The binder in this run covers a mostly helical surface of an anti-anti-sigma factor from Nocardioidaceae, where arginines stand among small and hydrophobic side chains, with strand and loop residues at the edge. All structures and binding effects described here come from computation, and only experiments could confirm them.

The target, possibly one domain of the full protein: MRTPAHVLLHDEAVVTLTEADVAEGTAELRWQLRDLVLSGVRRIVVDVAAIDRLPSTTLAALLSAHRACRARGGGVRIRNPNRATLDLLRHTGLHRVFAVEPAPAATDR

The starting antibody Fv: VH: EVKLEESGGGLVQPGGSMKLSCVASRFDISFFFMNWVRQSPEKGLEWVAQIDPKDFDYATHYAESVKGRFTISRDDSKSSVYLQMNNLRAEDTGIYYCTGASFDNWGQGTLVTVSA VL: DIVMTQAAPSVPVTPGESVSISCRSSKSLLNEFGIEDLYWFLQRPGQSPQLLIYRASNRASGVPDRFSGSGSGTAFTLRISRVEAEDVGVYYCMQARSVPYTFGAGTKLELK

In silico complex, binder last:
């Protein structure tokens, strides 16, 4: 399994998840997130465009990183969630924790 | 504002033991990686140990020169980090600082002198 | 262990001038995420170290913009433009690429 590519832009790092990453469990992801926090990164964007269903163990790893970043004035953001991921965030209340981009299309006319 | 304060240093004979404390005020260390760094005229600045927060299983990491002799620990309910130092040697003499993982907050240090 | 070398033990400077302080590492500090885990600190007389620069080029909160960091791989530079009297002290580089984290021996900035 390949480590996801990272891009630092405006003091933030981007972690792109693949289905293979989430299928292998969370140990490597947790190590990567730890390494980013220890390197002084305060804002992490996790791109989940390739993920059909985000596992709860993956979400827990993201929350751990979010709390570490939040303690230093930053946080974790979720990029490109599908409908299932948005529903999961709402049902867990984590939509109040993680910022989402692009903004959800939940507001209808 | 964040404030770290080390204590527990002093004079000790070789082979002795000492426990350092670091108390944080005005912030919750529960989510922080914490370090001990020491400074001496002979060796300069030397990283000693690191402890991860609860979300990262309280994992510990040590410089080879202190492994097996020093133990880093934390009590988040007391906003405290500790360094238990056993079997002390002359080369452990120095000012010991507590600092966060990003090294952006440092205490004032506590002096440890290991001398016969 | 990664060895950090600051070749100059001291650098004299006249107030208002610019100065550069060099640091070299025995191995590349570039990690798998494209981050250079290089830090710069200032220790003023009688004080604890103060973070100036993290990740090679990012100023810490409250650090004036006359301080800047640059470099990559194994060679890094701290630049101080328009040096002021308060900039006197010892400047240290540190790598956090791998445990054990290691510091350079320091470069003392002295006013003429």

Numbering is sequential along each chain. H: and L: mark the binder's heavy and light chains, and unprefixed residues belong to the target.

At the start, CDR-H1 phenylalanines lie against Arg34, Val37, Leu38, Arg67, Ala71 and Arg72. In CDR-H2, H:Asp52 pairs with Arg34 and H:Asp55 with Arg67. The light chain covers Asp35, Leu36 and Ser39 and reaches Asp11. This design is the current lead until a trial improves on it.

Trial 1 makes H:D55S in CDR-H2, and the result is expected to be a much weaker binder. The aspartate forms a salt bridge with Arg67 and a backbone hydrogen bond to Arg30. The serine variant cannot be placed reliably on the target, so the missing charge is only a likely explanation.

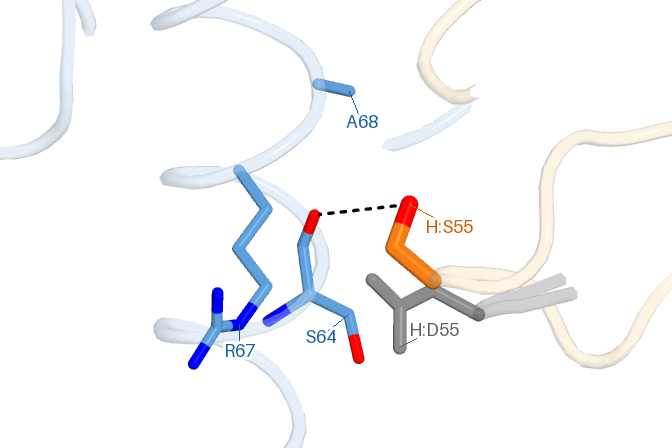
H:D55S beside Ser64, Arg67 and Ala68, with the old side chain gray, the new one orange and target residues blue. Here and below, any dashes link polar atoms that lie close in one sampled model; a bond that most other predictions lack is treated as absent in the text.

Trial 2 introduces the framework mutation L:Y54R, which is predicted to improve binding. The tyrosine's hydrogen bond to Asp11 goes, and the arginine finds no lasting partner. Elsewhere, L:Asn31 gains a hydrogen bond to Ser39, so the benefit may be indirect. This variant becomes the current lead.

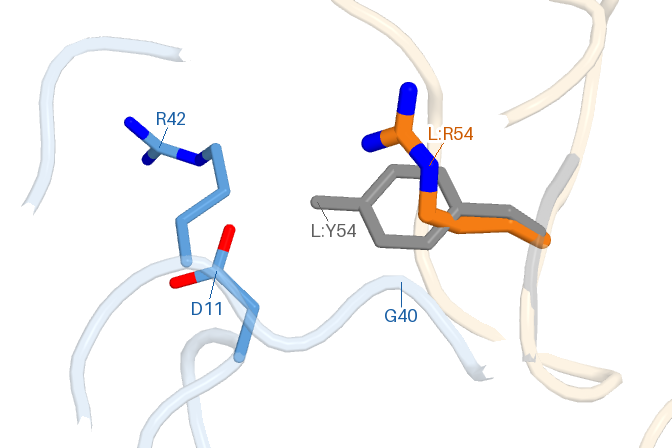
L:Y54R with Asp11, Gly40 and Arg42.

With L:Y101A in trial 3, predicted affinity is lower. This CDR-L3 tyrosine only grazes Leu38, yet removing its ring costs the hydrogen bonds from L:Asn31 and L:Asp37 to Ser39, although L:Tyr39 gains one to that residue's backbone. The ring may support neighbouring residues, and it stays.

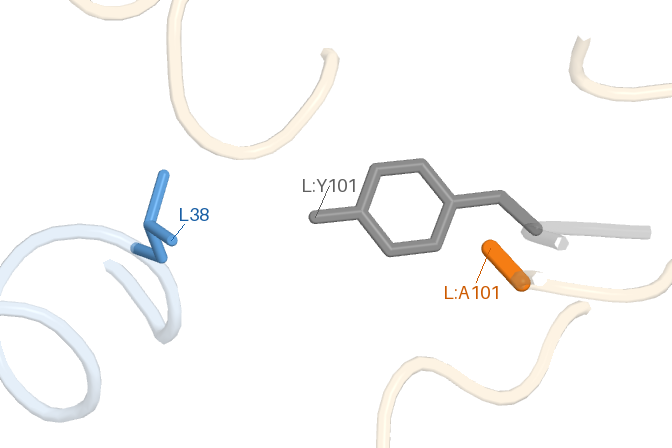
L:Y101A next to Leu38.

Trial 4 combines L:F33Y with the reversion L:R54Y, and the pair is predicted to impair binding. In CDR-L1, the new tyrosine keeps the phenylalanine's contacts with Ala5, Gln32 and Leu36 but loses Asp35. Position L:54 makes no stable contact either way, while L:Arg55 loses its hydrogen bond to the Gly40 backbone. Undoing trial 2 could explain the decline as readily as the added hydroxyl.

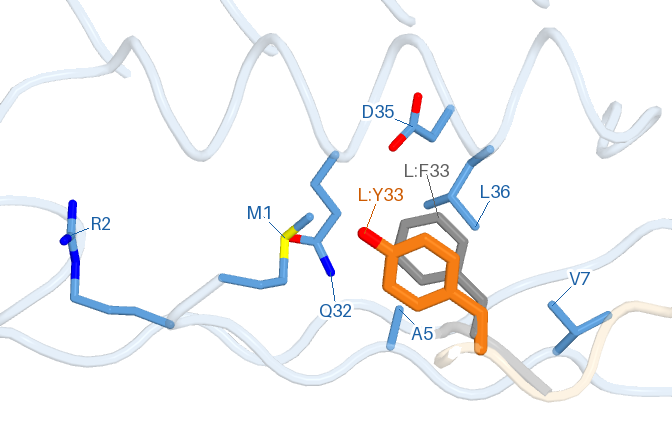
L:F33Y among target residues including Ala5, Gln32, Asp35 and Leu36.

L:A96K, in trial 5, is expected to give a stronger binder. The CDR-L3 alanine has no lasting contact, whereas lysine reaches the backbone of Leu38 and forms a hydrogen bond. Backbone carbonyls near the end of a helix are often free to accept such a donor, which plausibly outweighs the CDR-L1 contacts lost at Ala5 and Val7. The current lead now carries L:Arg54 and L:Lys96.

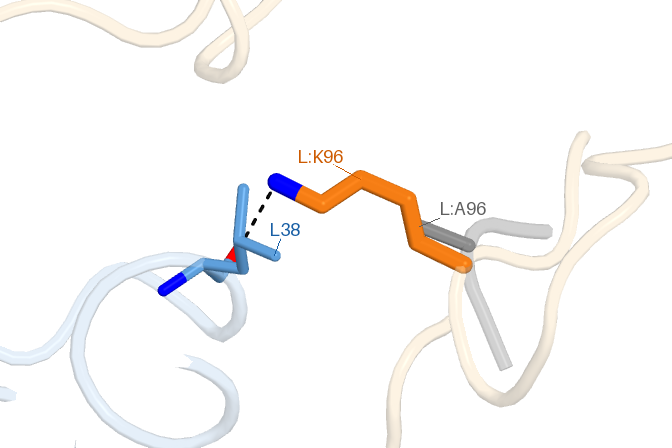
L:A96K beside Leu38.

Trial 6 pairs L:D37E with L:K96A, and predicted affinity is lower. The longer CDR-L1 acid brushes Ser39, as the aspartate does, and also approaches the like-charged Asp35. The return to alanine removes the bond to Leu38. Given trial 5, that loss may be explanation enough, leaving the glutamate's own effect unknown.

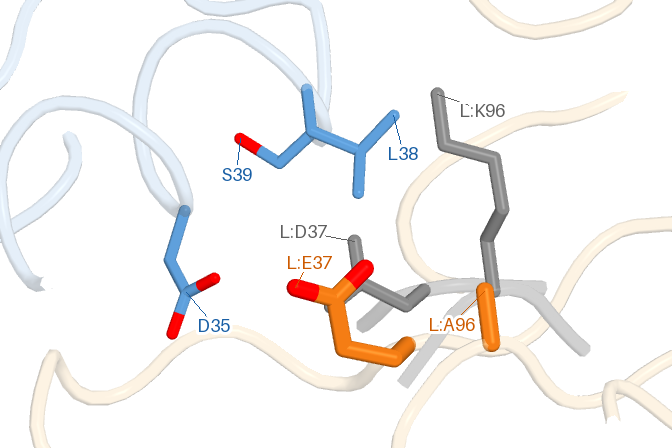
L:D37E and L:K96A with Asp35, Leu38 and Ser39.

In trial 7, H:D55S and H:F56Y together are predicted to impair binding severely. Serine makes a backbone hydrogen bond to Ser64 but gives up the Arg67 salt bridge and the bond to Arg30. Tyrosine retains the phenylalanine's contacts with Arg34 and Ser64 and adds Ala65. The binder also shifts, separating H:Phe32 from Arg72 and L:Asn31 from Ser39, so the damage extends beyond CDR-H2.

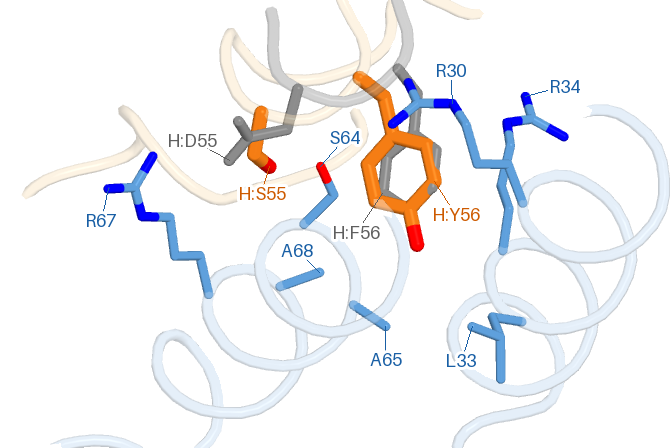
H:F56Y and H:D55S amid target residues including Arg34, Ser64, Ala65 and Arg67.

Trial 8 tests H:D104E in CDR-H3 and leaves predicted affinity essentially unchanged. Neither acid engages the target consistently, so the extra length seems to accomplish little. CDR-L1 regains contacts with Ala5 and Val7 without evident benefit, and the current lead stands.

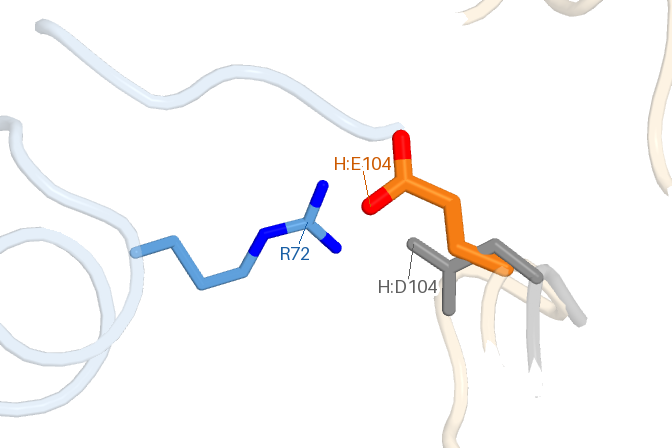
H:D104E shown with Arg72.

The variant in trial 9, carrying H:F56V and H:S102Q, is expected to be a far weaker binder. In the current lead, H:Phe56 rests against Arg34 and Ser64, while H:Ser102 in CDR-H3 just reaches Arg72. Valine may be too short to replace the ring, but the variant's placement is too uncertain to read contacts from, and either mutation could be responsible.

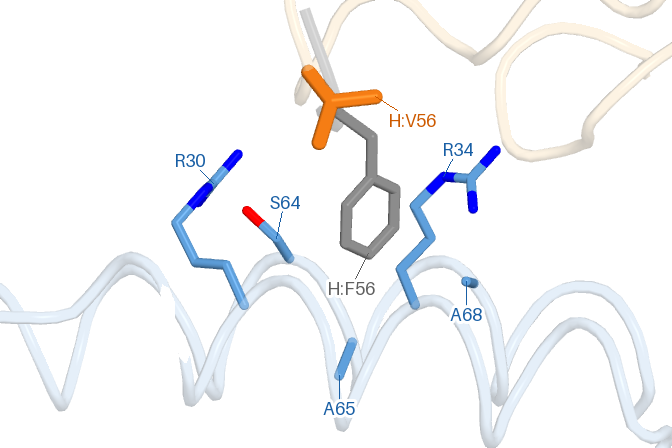
H:F56V laid onto the earlier design's pose, with Arg30, Arg34, Ser64, Ala65 and Ala68.

Trial 10 applies H:D55S alone to the current lead, and predicted affinity is lower. Serine stays against Ser64 and makes backbone hydrogen bonds to Arg30 and Ser64, but the Arg67 salt bridge disappears, as does the bond from L:Arg55 to Gly40. Together with trial 1, this suggests that a small polar group cannot substitute for the negative charge.

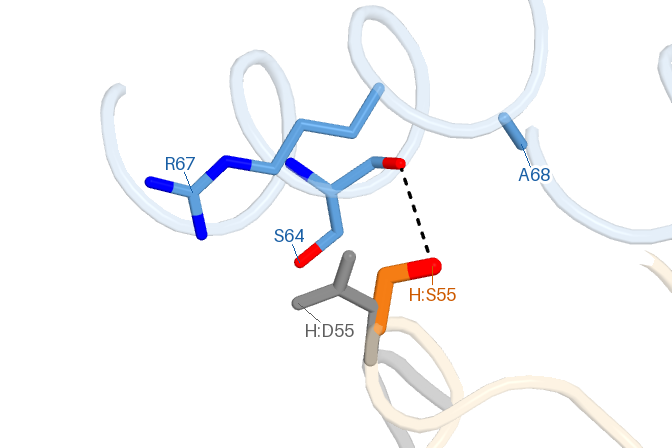
H:D55S near Ser64, Arg67 and Ala68.

H:F56G and L:D37T come together in trial 11 and are predicted to impair binding greatly. Glycine removes the ring lying against Arg34 and Ser64 and makes the loop more flexible, while threonine replaces an acid that only skims Ser39. No dependable binding arrangement emerges. The lost ring is the more obvious suspect, though the two effects are not separated.

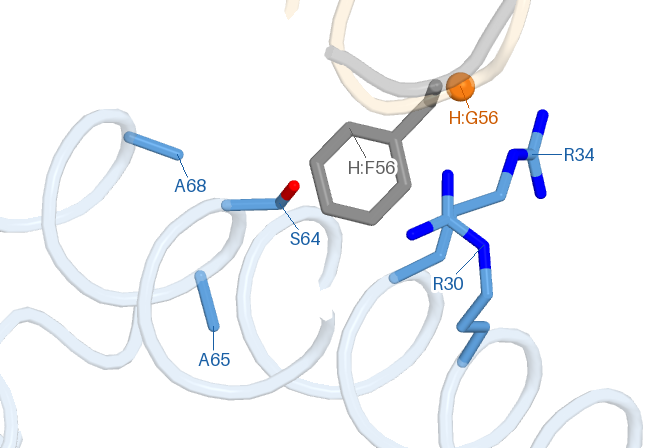
H:F56G superimposed on the earlier design's pose, with Arg30, Arg34, Ser64, Ala65 and Ala68.

Trial 12 joins H:A101E with L:R54Y, and predicted affinity is higher. The CDR-H3 alanine only grazes Leu38, whereas glutamate forms a salt bridge with Arg72. H:Phe31 trades Arg67 for Ala71 and a backbone hydrogen bond to Arg72, and H:Phe56 trades Ser64 for Leu33. The restored tyrosine has no stable contact, and L:Arg55 loses its bond to Gly40. The new charge pair is the likelier source of the gain, although this trial does not isolate it. Both mutations pass into the current lead.

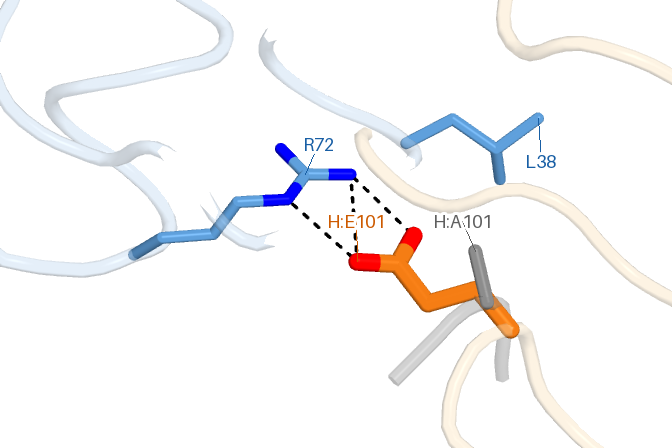
H:A101E with Leu38 and Arg72.

Trial 13 makes H:F33W and L:Y101L, giving what is expected to be a weaker binder. Tryptophan keeps the CDR-H1 contacts with Arg34 and Leu38 and adds Val37, but H:Phe56 loses Val37, so the larger ring may simply displace a neighbour. Leucine drops the tyrosine's light touch on Leu38. As in trial 3, losing that aromatic ring could contribute.

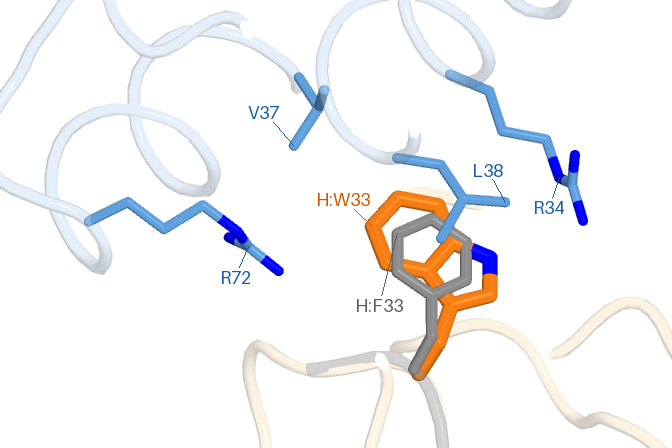
H:F33W with Arg34, Val37, Leu38 and Arg72.

With H:F33L and H:Q50W in trial 14, predicted affinity is far lower. H:Phe33 lies against Arg34 and Leu38, and H:Gln50 in CDR-H2 lightly touches the same residues. Shrinking one side chain while greatly enlarging the other may spoil the fit, but the variant has no trustworthy position on the target to show how.

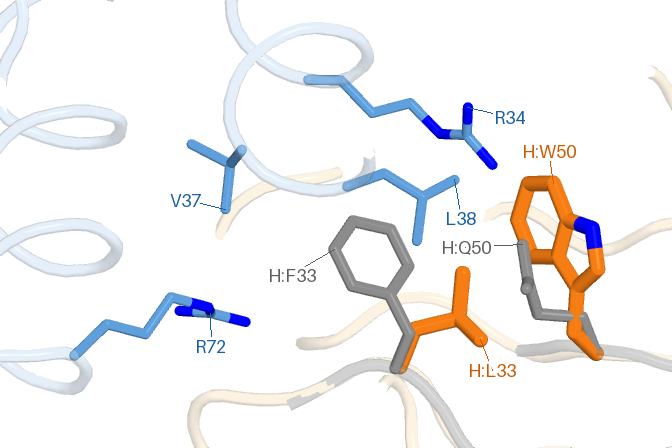
H:F33L and H:Q50W laid onto the earlier design's pose, with Arg34, Val37, Leu38 and Arg72.

Trial 15 brings H:F32I to CDR-H1, a mutation predicted to impair binding. Phenylalanine covers Ala71 and Arg72, whereas isoleucine only brushes Arg72. A distant salt bridge between L:Glu32 and Arg2 also goes. Since both side chains are hydrophobic, the ring's reach and flat face probably matter.

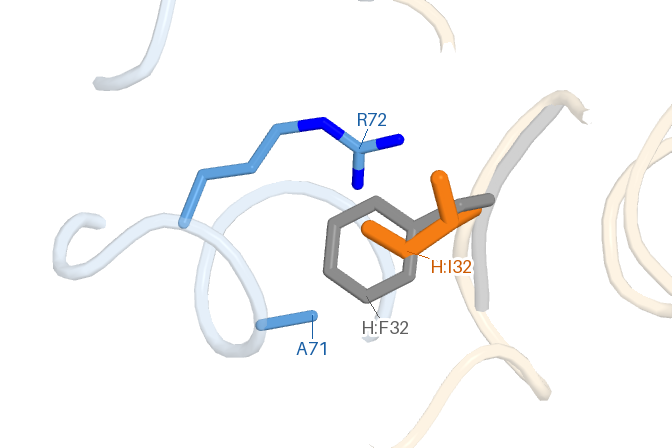
H:F32I beside Ala71 and Arg72.

In trial 16, H:F31W with H:F56Y is expected to make a much weaker binder. H:Phe31 sits against Ala71, its backbone bonded to Arg72, and H:Phe56 nestles among Leu33, Arg34, Val37 and Ala68. Those mostly nonpolar surroundings may not suit a hydroxyl, or the tryptophan may be too bulky. With no reliable placement for the variant, both remain guesses.

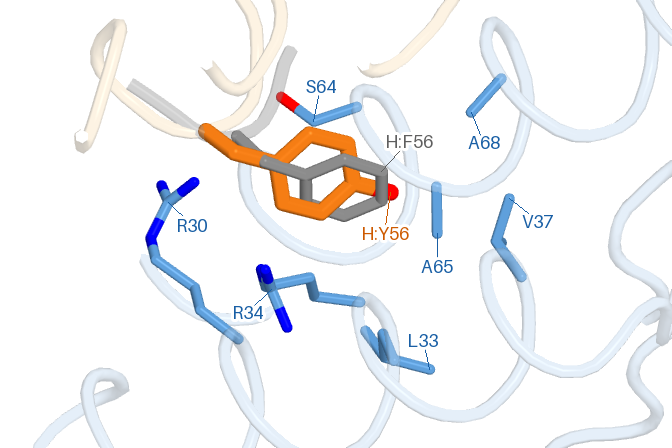
H:F56Y superimposed on the earlier design's pose, with target residues including Leu33, Arg34, Val37 and Ala68.

Trial 17 makes H:E101G, and predicted affinity is lower. Glycine cannot keep the Arg72 salt bridge, and the H:His61 hydrogen bond to Arg34 and the L:Glu32 pairing with Arg2 also vanish. New contacts from H:Phe31 and H:Asp55 evidently do not compensate. This supports a role for the glutamate in trial 12, though glycine's flexibility may add to the loss.

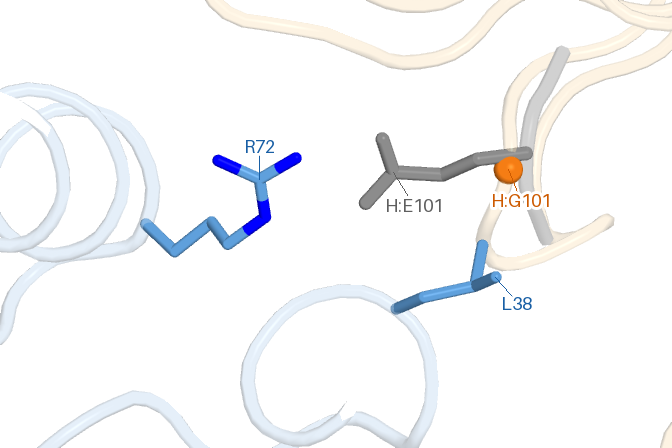
H:E101G with Leu38 and Arg72.

The best design overall is the lead from trial 12, expected to be a much stronger binder than the start, with a confidently modelled interface. Because L:54 has returned to tyrosine, it differs from the start only by H:A101E and L:A96K.

Its sequence: VH: EVKLEESGGGLVQPGGSMKLSCVASRFDISFFFMNWVRQSPEKGLEWVAQIDPKDFDYATHYAESVKGRFTISRDDSKSSVYLQMNNLRAEDTGIYYCTGESFDNWGQGTLVTVSA VL: DIVMTQAAPSVPVTPGESVSISCRSSKSLLNEFGIEDLYWFLQRPGQSPQLLIYRASNRASGVPDRFSGSGSGTAFTLRISRVEAEDVGVYYCMQKRSVPYTFGAGTKLELK

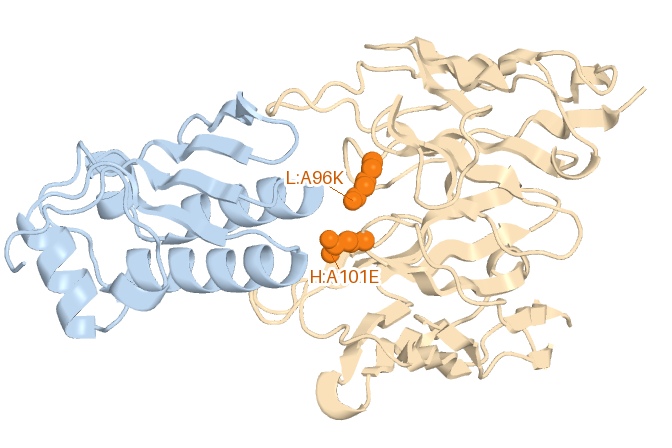
The whole final complex, with the target pale blue, the binder pale orange and side chains that differ from the start as orange spheres.

For this target, the predictions favor acids facing the helical arginines: aspartate at H:55 for Arg67 and glutamate at H:101 for Arg72, alongside the untested H:Asp52 at Arg34. They favor phenylalanines around these charge pairs, most clearly at H:32 over Ala71 and Arg72. The case for phenylalanine at H:31, H:33 and H:56 rests on paired mutations, although every variant altered at H:56 has much lower predicted affinity.

On the light chain, the predictions favor lysine at L:96 to reach the Leu38 backbone and a supporting tyrosine at L:101, with CDR-L1 kept against Leu36 and Ser39. They argue against removing the acids at H:55 and H:101, trading interface rings for smaller aliphatic side chains, or assuming that a larger ring will fit better.